# Supplementary Note: A Nanobody Interface on a NifU-Type Iron-Sulfur Scaffold Domain

## The starting design and how it sits

The target is the NIF system FeS cluster assembly NifU N-terminal domain-containing protein from the Parcubacteria group, possibly one domain of a longer chain. NifU-type proteins serve as scaffolds on which iron-sulfur clusters are assembled. The binder is a nanobody of 123 residues. Every structure and every change in binding described here comes from a computer model's predictions, with no laboratory measurement behind it, so whether any of these designs really binds is unknown. Numbering is sequential along each chain and follows no antibody scheme.

Target sequence: MDEEIYKENILDHNRNPHNREVLDEYDLRGGGTNPTCGDELELFVKLGEDGKVTHATFLGSGCAISQAGASMLTDKLKGLPGQGMTLAGLKLLAPGDIYSMLGIHISPGRVNCALLAYRALNDGLKNAKA

Starting design: QVQLVETGGGLVQAGGSLRLSCVASGGISNIEVTGWFRQAPGKERDFVAGIDLDKSKIYYQDSVKGRFTISRDNAKNTVYLQMNSLKPEDTAVYYCKAAGKITGNKYEDNSVWGRGTLVTVSS

Computed backbone of the complex, before any changes:
């Protein structure tokens, strides 16, 4: 079952978060707050000289979906070595991409949890200095 | 409300060229970024090239750098992808995607995909 595989992946990311650390040097830093429960998340992104993401990390607290989402989103931004997303690619991400990444049905009551890392990314993109 | 229509796809021999167009219509005044993606059979959509109006910057996937050129004509609300020195591995459905300016900590979808145009590069 496709959704069951995705649920197991979410649990694995929640137990063993990828990229949950401080990033000393970054080009983008953004924060997100879940207005329903007050969960907070910071996202850090470093771009290489070619304009591709080389490092992406997060810190914060939250429910299983928000923490797994941040772990999975930071992996998605980095990609395989040398295959990180470009700044244009970051700006082209949409909520649908996050739902597809998570791979499970997101009820209306869970949207804020699911999109917490995405909102932090958008905050960083909005506040980035030219 | 914004609609994107890709044109210019077709069959071409290796080494040839094609120019794809992405025409935007509808409430288009706040598009900040437009990108080209492609999807080969059995693969995910991959970023190809993008133009970021906010940063006045253009980006390319490494495999197309030097062969493809993204450009725009604001008077025609059109973004182009000039594809030169085409290779069989460039065969894919090509999609354009546009997104509006991020003006808050929003989770609202402010992006739109085009319908796609098929590019086939024969050996």
């Amino acid at each position: 079952m496709d959704e069951e595989i995705y649920k197991e992946n979410i649990l694995d990311h929640n137990r063993n978060p990828h990229n949950r650390e401080v990033l000393d040097e970054y080009d983008l830093r953004g924060g997100g707050t879940n207005p329903t429960c007050g969960d907070e998340l910071e996202l850090f992104v470093k771009l290489g000289e070619d304009g591709k993401v080389t490092h992406a990390t997060f810190l914060g607290s939250g429910c299983a979906i928000s923490q797994a989402g941040a772990s999975m989103l930071t992996d998605k931004l980095k990609g395989l070595p040398g295959q990180g997303m470009t700044l244009a690619g970051l700006k082209l991400l949409a909520p649908g991409d996050i739902y597809s990444m998570l791979g499970i049905h997101i009820s209306p009551g869970r949207v804020n949890c699911a999109l917490l890392a995405y909102r932090a990314l958008n905050d960083g993109l909005k506040n980035a200095k030219a | 409300q914004v609609q994107l229509v890709e044109t210019g796809g077709g069959l071409v021999q290796a080494g040839g060229s094609l120019r794809l167009s992405c025409v935007a219509s509808g409430g288009i005044s706040n598009i900040e970024v437009t990108g080209w993606f492609r999807q080969a059979p059995g693969k995910e959509r991959d970023f190809v090239a993008g133009i970021d109006l906010d940063k006045s910057k253009i980006y390319y996937q490494d495999s197309v750098k030097g062969r493809f050129t993204i450009s725009r004509d604001n008077a025609k609300n059109t973004v182009y992808l000039q594809m030169n020195s085409l290779k069989p591995e460039d065969t894919a459905v090509y999609y354009c995607k546009a997104a509006g300016k991020i003006t808050g900590n929003k989770y609202e979808d402010n992006s739109v995909w085009g319908r796609g145009t098929l590019v086939t590069v024969s050996s």

The nanobody sits over a mostly helical surface of the target. At the centre is target K91, ringed by three binder acids: E32 in CDR1 and D52 and D54 in CDR2 all form salt bridges with it. Beside them is a greasy patch. Binder V33 packs against target A88, K91 and L92, framework F37 covers L92, and framework F47 and CDR2 Y59 cover the stretch from T86 to A88. At one edge, binder D62 pairs with target K52.

CDR3 covers the rest. Its K97 hydrogen-bonds to the backbone of target L92, packs on that residue and forms a salt bridge with target D97. Binder I102 packs on N122 and L125, Y107 on L115 and R119, and D109 on P95. This design is the first reference; each variant below is compared with the reference of its moment.

## The CDR2 loop near K91

The first variant carries the mutation L53F, in CDR2. It is predicted to bind much more weakly, and the reference stands. Neither L53 nor F53 makes a steady contact with the target, though the neighbouring D52 loses its packing against target K91. The contacts explain little here; the larger ring may disturb the loop itself.

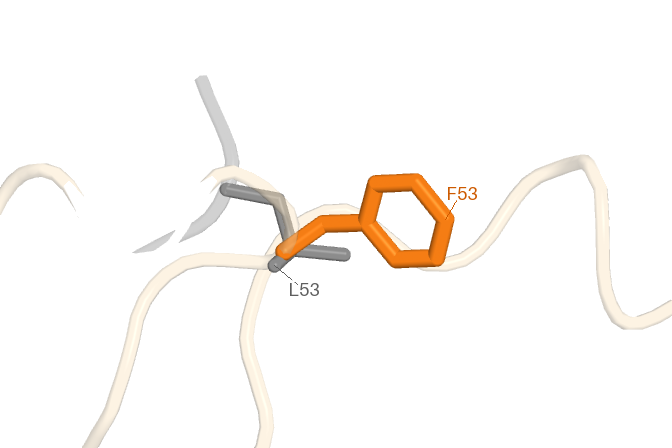
Close-up of L53F, with the old side chain in gray and the new one in orange; no target residue, which would be blue, is close enough to be drawn. The close-ups each come from a single predicted structure, whose polar contacts are dashed; a bond that most other predictions lack is treated as absent in the text.

Next comes D54R, one position along. Predicted binding is much weaker, so the reference does not change. D54 forms a salt bridge with target K91, whereas R54 finds no steady partner, and D52 again loses its packing on K91. A likely reason is charge: arginine places a positive group near a positive lysine.

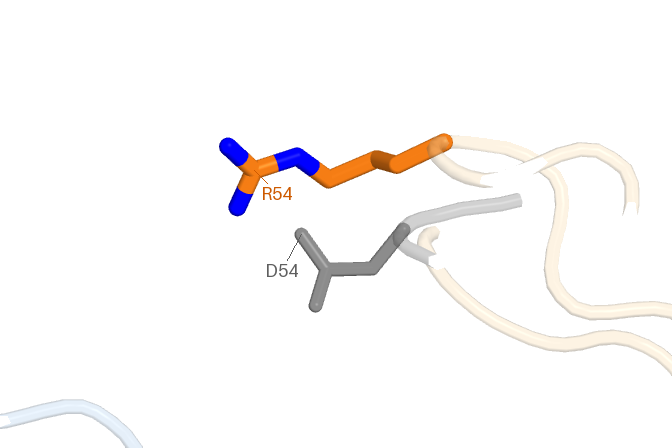
Close-up of D54R, with the old binder laid onto the new pose; no target residue is close enough to be drawn.

The same position is then changed to valine, D54V. This variant too is predicted to bind more weakly, though the drop is smaller than with arginine, and the reference is kept. V54 makes no steady contact, and D52's packing on K91 is lost once more. Valine cannot pair with K91 but does not repel it either, which may be why it costs less.

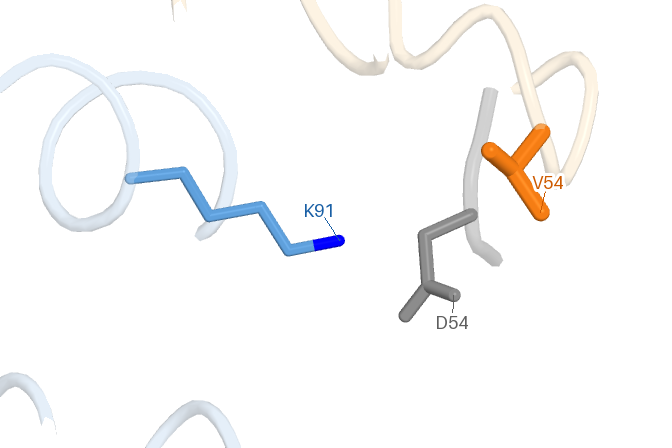
Close-up of D54V, with target residue K91 drawn.

## The target's tail and the CDR3 flank

K55Y changes the next CDR2 residue, which lies near target K91 and the tail residues A128 to A130. Predicted binding is weaker, and the reference remains as it was. K55 only grazes this area, touching L87 as well, but Y55 has no steady contact at all. Tyrosine's bulk may keep it from settling here. Y107 gains packing on target N112, which evidently does not make up the difference.

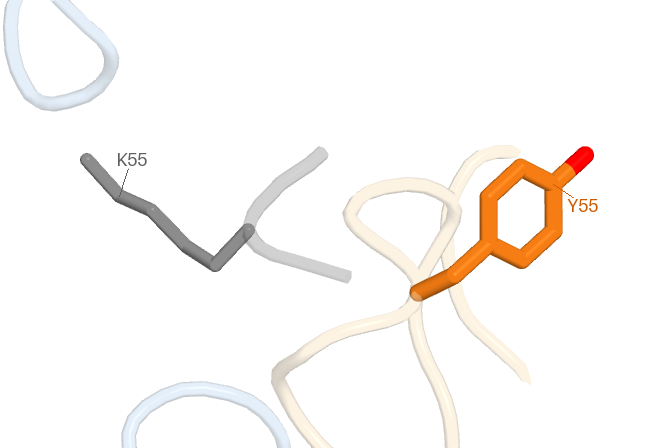
Close-up of K55Y, with the old binder laid onto the new pose; no target residue is close enough to be drawn.

K106R is in CDR3, close to target N122. Predicted binding is essentially unchanged, and the mutation is not carried forward. K106 makes only slight contact with N122, while R106 hydrogen-bonds to target Y118, and Y107 also packs on N112. Since the positive charge is kept, the swap is a mild one, and the added contacts bring no visible benefit.

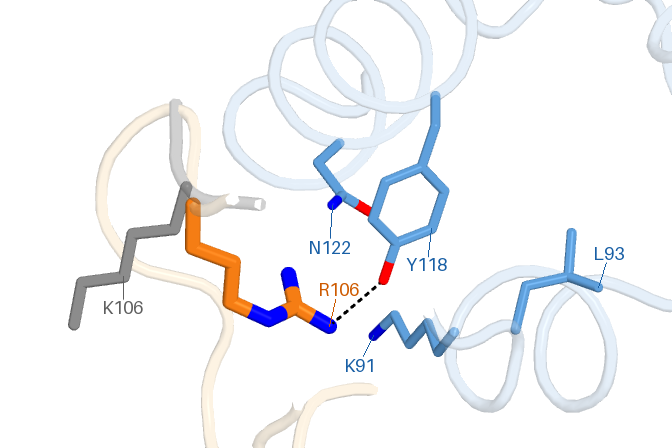
Close-up of K106R, with target residues K91, L93, Y118 and N122 drawn.

The next variant returns to position 55 with K55L. It is predicted to bind more tightly and becomes the new reference, so L55 is carried forward. Where K55 made only loose contact, L55 packs on target L87 and K129. Leucine removes a positive charge from a lysine-rich area and offers a compact greasy surface; as tyrosine also removes the charge, the shape of the side chain probably matters too. Elsewhere, Y107 now packs on and hydrogen-bonds to target N112.

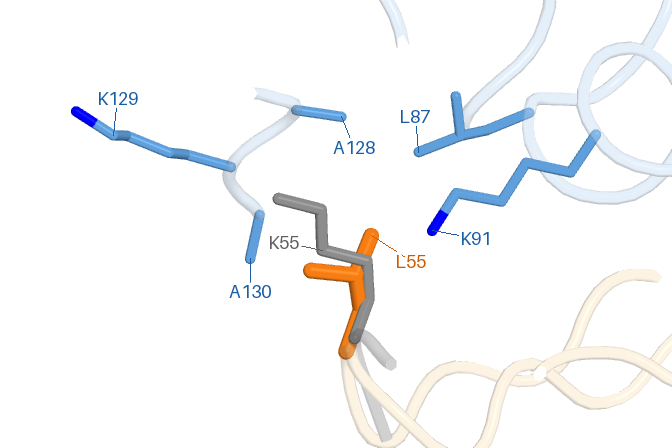
Close-up of K55L, with target residues L87, K91, A128, K129 and A130 drawn.

## The T86 to A88 patch and the N122 helix

Y59N alters the CDR2 tyrosine that lies across target G51, T86, L87 and A88. Predicted binding is much weaker, and the reference with L55 stands. N59 still packs on T86 and A88 and gains a hydrogen bond to the backbone of A88, but contact with G51 and L87 is gone. The small polar side chain probably covers too little of this patch for one hydrogen bond to compensate.

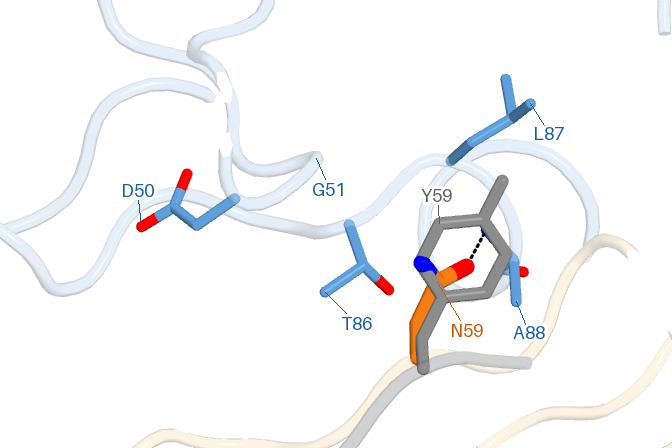
Close-up of Y59N, with target residues D50, G51, T86, L87 and A88 drawn.

I102L, in CDR3, exchanges one greasy side chain for another of equal size. The variant is predicted to bind more weakly and is set aside. I102 packs on target N122 and L125; L102 keeps L125 but trades N122 for K126. The different branching may suit this spot less well.

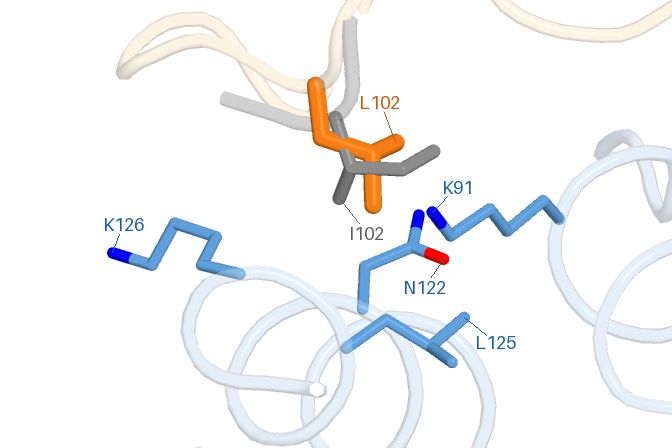
Close-up of I102L, with target residues K91, N122, L125 and K126 drawn.

## The surface around L92

K97N replaces the CDR3 lysine that hydrogen-bonds to the backbone of target L92, packs on L92 and pairs with target D97. Predicted binding is much weaker, and the reference holds. The model does not settle on a trustworthy placement for this variant, so no new contacts can be read. Asparagine is shorter and uncharged, and so probably can replace neither the reach nor the charge of lysine.

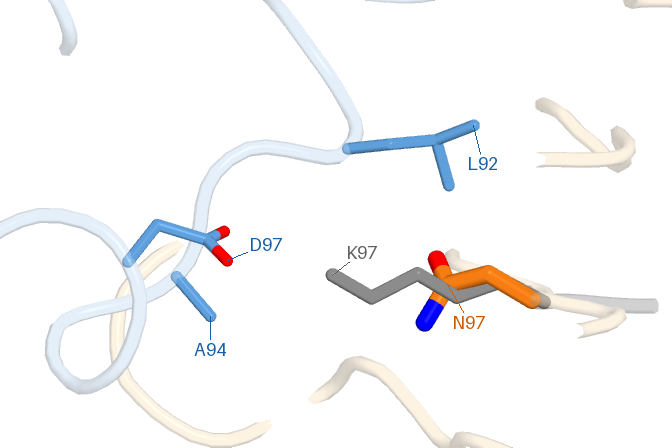
Close-up of K97N, with target residues L92, A94 and D97 drawn.

V33L adds a single carbon to the CDR1 valine that packs on target A88, K91 and L92. This variant is also predicted to bind much more weakly, leaving the reference in place. Again its pose is too uncertain to interpret. Since leucine is just as greasy, the likelier problem is size, in a space that valine already fills.

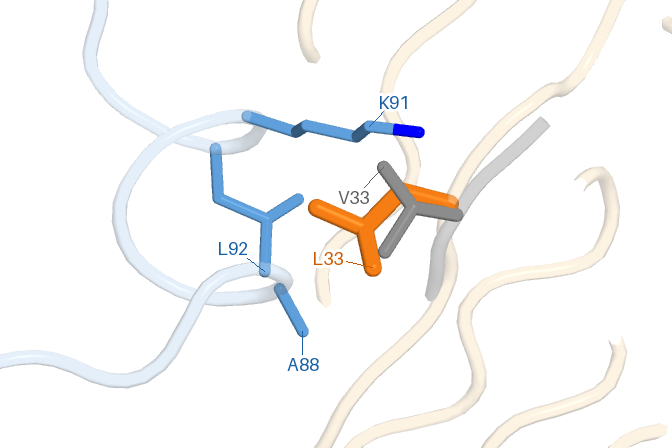
Close-up of V33L, with the variant laid onto the earlier design's pose and target residues A88, K91 and L92 drawn.

I102R puts a long, charged side chain where I102 packs on target N122 and L125. Predicted binding is about level with the reference, which is retained. R102 packs on K91, L125 and K126 and hydrogen-bonds to N122 and to the backbone of K91. That is a longer list of contacts without a gain, perhaps because arginine's charge lies close to two target lysines.

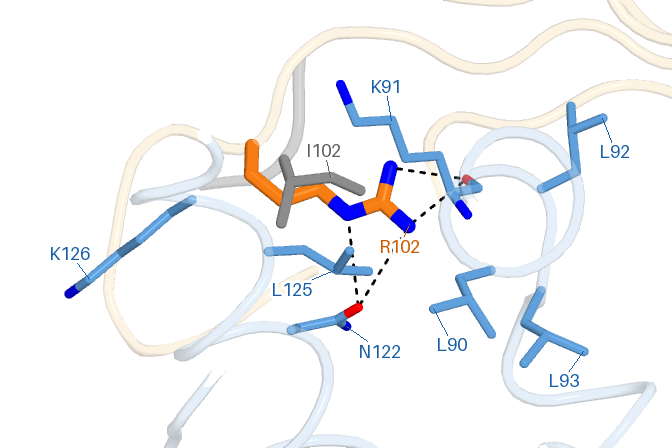
Close-up of I102R, with target residues L90, K91, L92, L93, N122, L125 and K126 drawn.

G50F places a large ring at a CDR2 glycine that just reaches target A88. The variant is predicted to bind much more weakly, and the reference is unchanged. No reliable pose emerges. Glycine has no side chain, so a phenylalanine here would probably crowd the close contact between the two proteins.

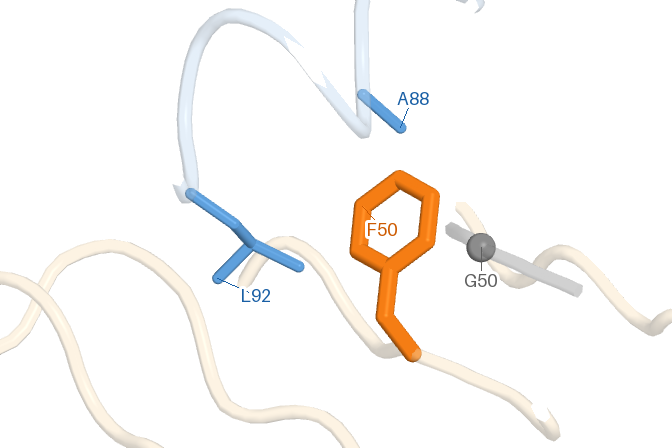
Close-up of G50F, with target residues A88 and L92 drawn.

## The CDR3 edge, from P95 to R119

D109F changes the CDR3 aspartate that packs on target P95. Predicted binding is much weaker, and the reference stays. The model gives no dependable placement for F109. The ring is far larger than aspartate and lacks its charge, and either difference could be to blame.

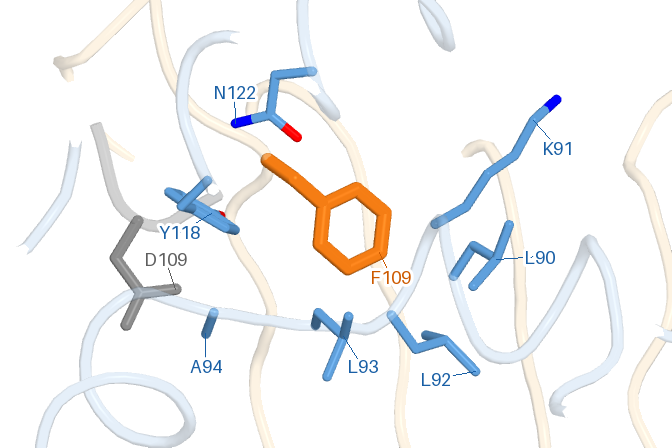
Close-up of D109F, with the variant laid onto the earlier design's pose and target residues L90, K91, L92, L93, A94, Y118 and N122 drawn.

Y107N shortens the CDR3 tyrosine that packs on target V111 and N112 and hydrogen-bonds to N112. The variant is predicted to bind more tightly; N107 joins L55 in the new reference. N107 keeps the hydrogen bond to N112, adds one to R119 and packs on L115, though V111 is given up. Nearby, binder N105 now packs on R119. A small polar side chain appears to suit these polar neighbours.

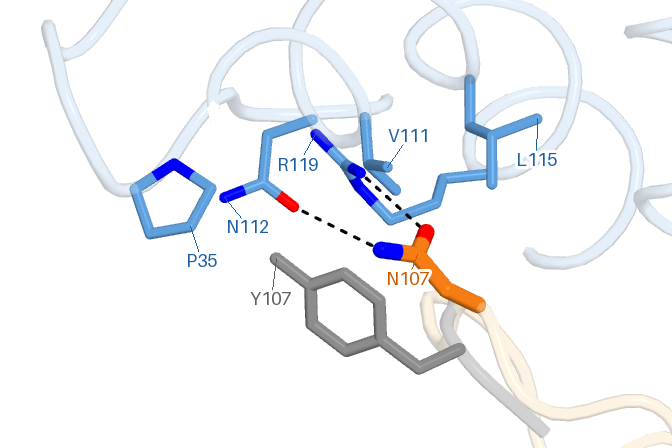
Close-up of Y107N, with target residues P35, V111, N112, L115 and R119 drawn.

D109E keeps the negative charge at position 109 but lengthens the side chain. Predicted binding is much weaker, and the reference with L55 and N107 remains. E109 has only marginal contact with target A94 and P95. Further off, E32 loses its salt bridge with K91, N105 its packing on R119, and N107 its hydrogen bond to N112. The extra length probably does not fit, and the effects reach well beyond the mutated residue.

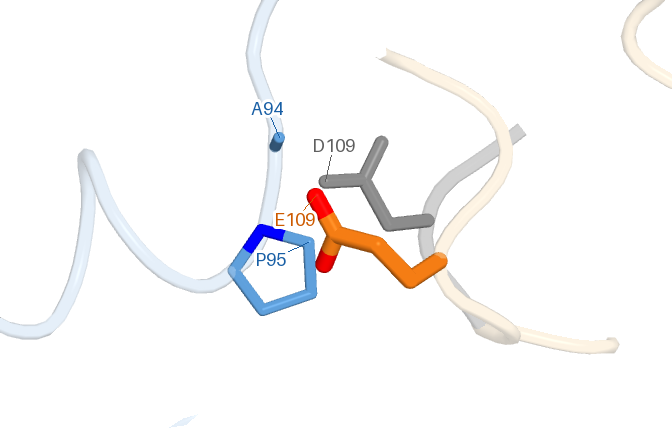
Close-up of D109E, with target residues A94 and P95 drawn.

## The CDR2 loop with L55 and N107 in place

D54R is the mutation already seen on the starting design, now made beside L55 and N107. It is again predicted to bind much more weakly, and the reference is kept. In this reference D54 has no steady contact with the target, so there is no listed salt bridge to lose, and the variant has no trustworthy pose. Repulsion between arginine and nearby K91 remains a plausible reason.

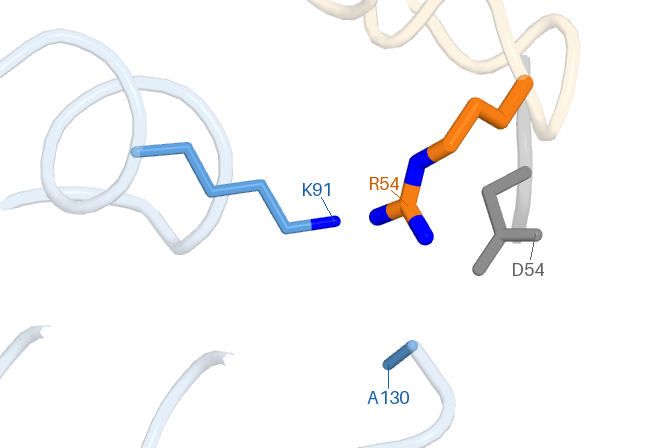
Close-up of D54R beside L55 and N107, with target residues K91 and A130 drawn.

## The final design

The best design overall is the starting nanobody with K55L and Y107N, and it is predicted to bind much more tightly than the starting design.

Final design: QVQLVETGGGLVQAGGSLRLSCVASGGISNIEVTGWFRQAPGKERDFVAGIDLDLSKIYYQDSVKGRFTISRDNAKNTVYLQMNSLKPEDTAVYYCKAAGKITGNKNEDNSVWGRGTLVTVSS

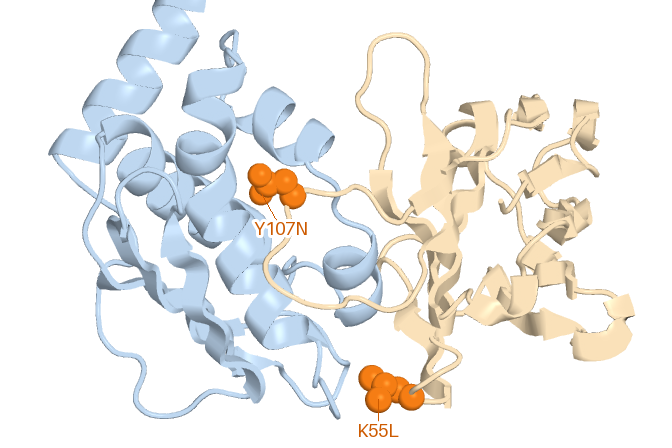
The whole final complex, with the target in pale blue, the binder in pale orange and the side chains that differ from the start as orange spheres.

## What this target wants from a binder

The predictions favor negative charge around target K91. In the final model E32 and D52 hold it by salt bridges. D54 does not touch it steadily, yet valine there is predicted to be worse and arginine much worse, so an acid is the safer choice.

The patch from T86 to L92 favors greasy and aromatic cover that fits closely: a broad tyrosine at 59, valine at 33, and glycine at 50, where there seems to be no room for a ring. F37 and F47 also pack here but were never varied. K97 is best left as lysine, for its reach to L92 and perhaps its charge near D97, although that salt bridge is absent from the final model.

Near the target's tail, position 55 favors compact, greasy leucine over lysine or tyrosine. Along the helix from N112 to R119, asparagine at 107 is favored over tyrosine. Position 102 is more tolerant: isoleucine and arginine are predicted to be about equal, and leucine worse. Position 109 is strict, with both longer glutamate and bulky phenylalanine predicted to be much worse than aspartate.

What to avoid, then, is positive charge at position 54 and extra bulk at 33, 50 and 109. A longer list of contacts is no guarantee either: K106R and I102R both gain hydrogen bonds without any predicted gain in binding.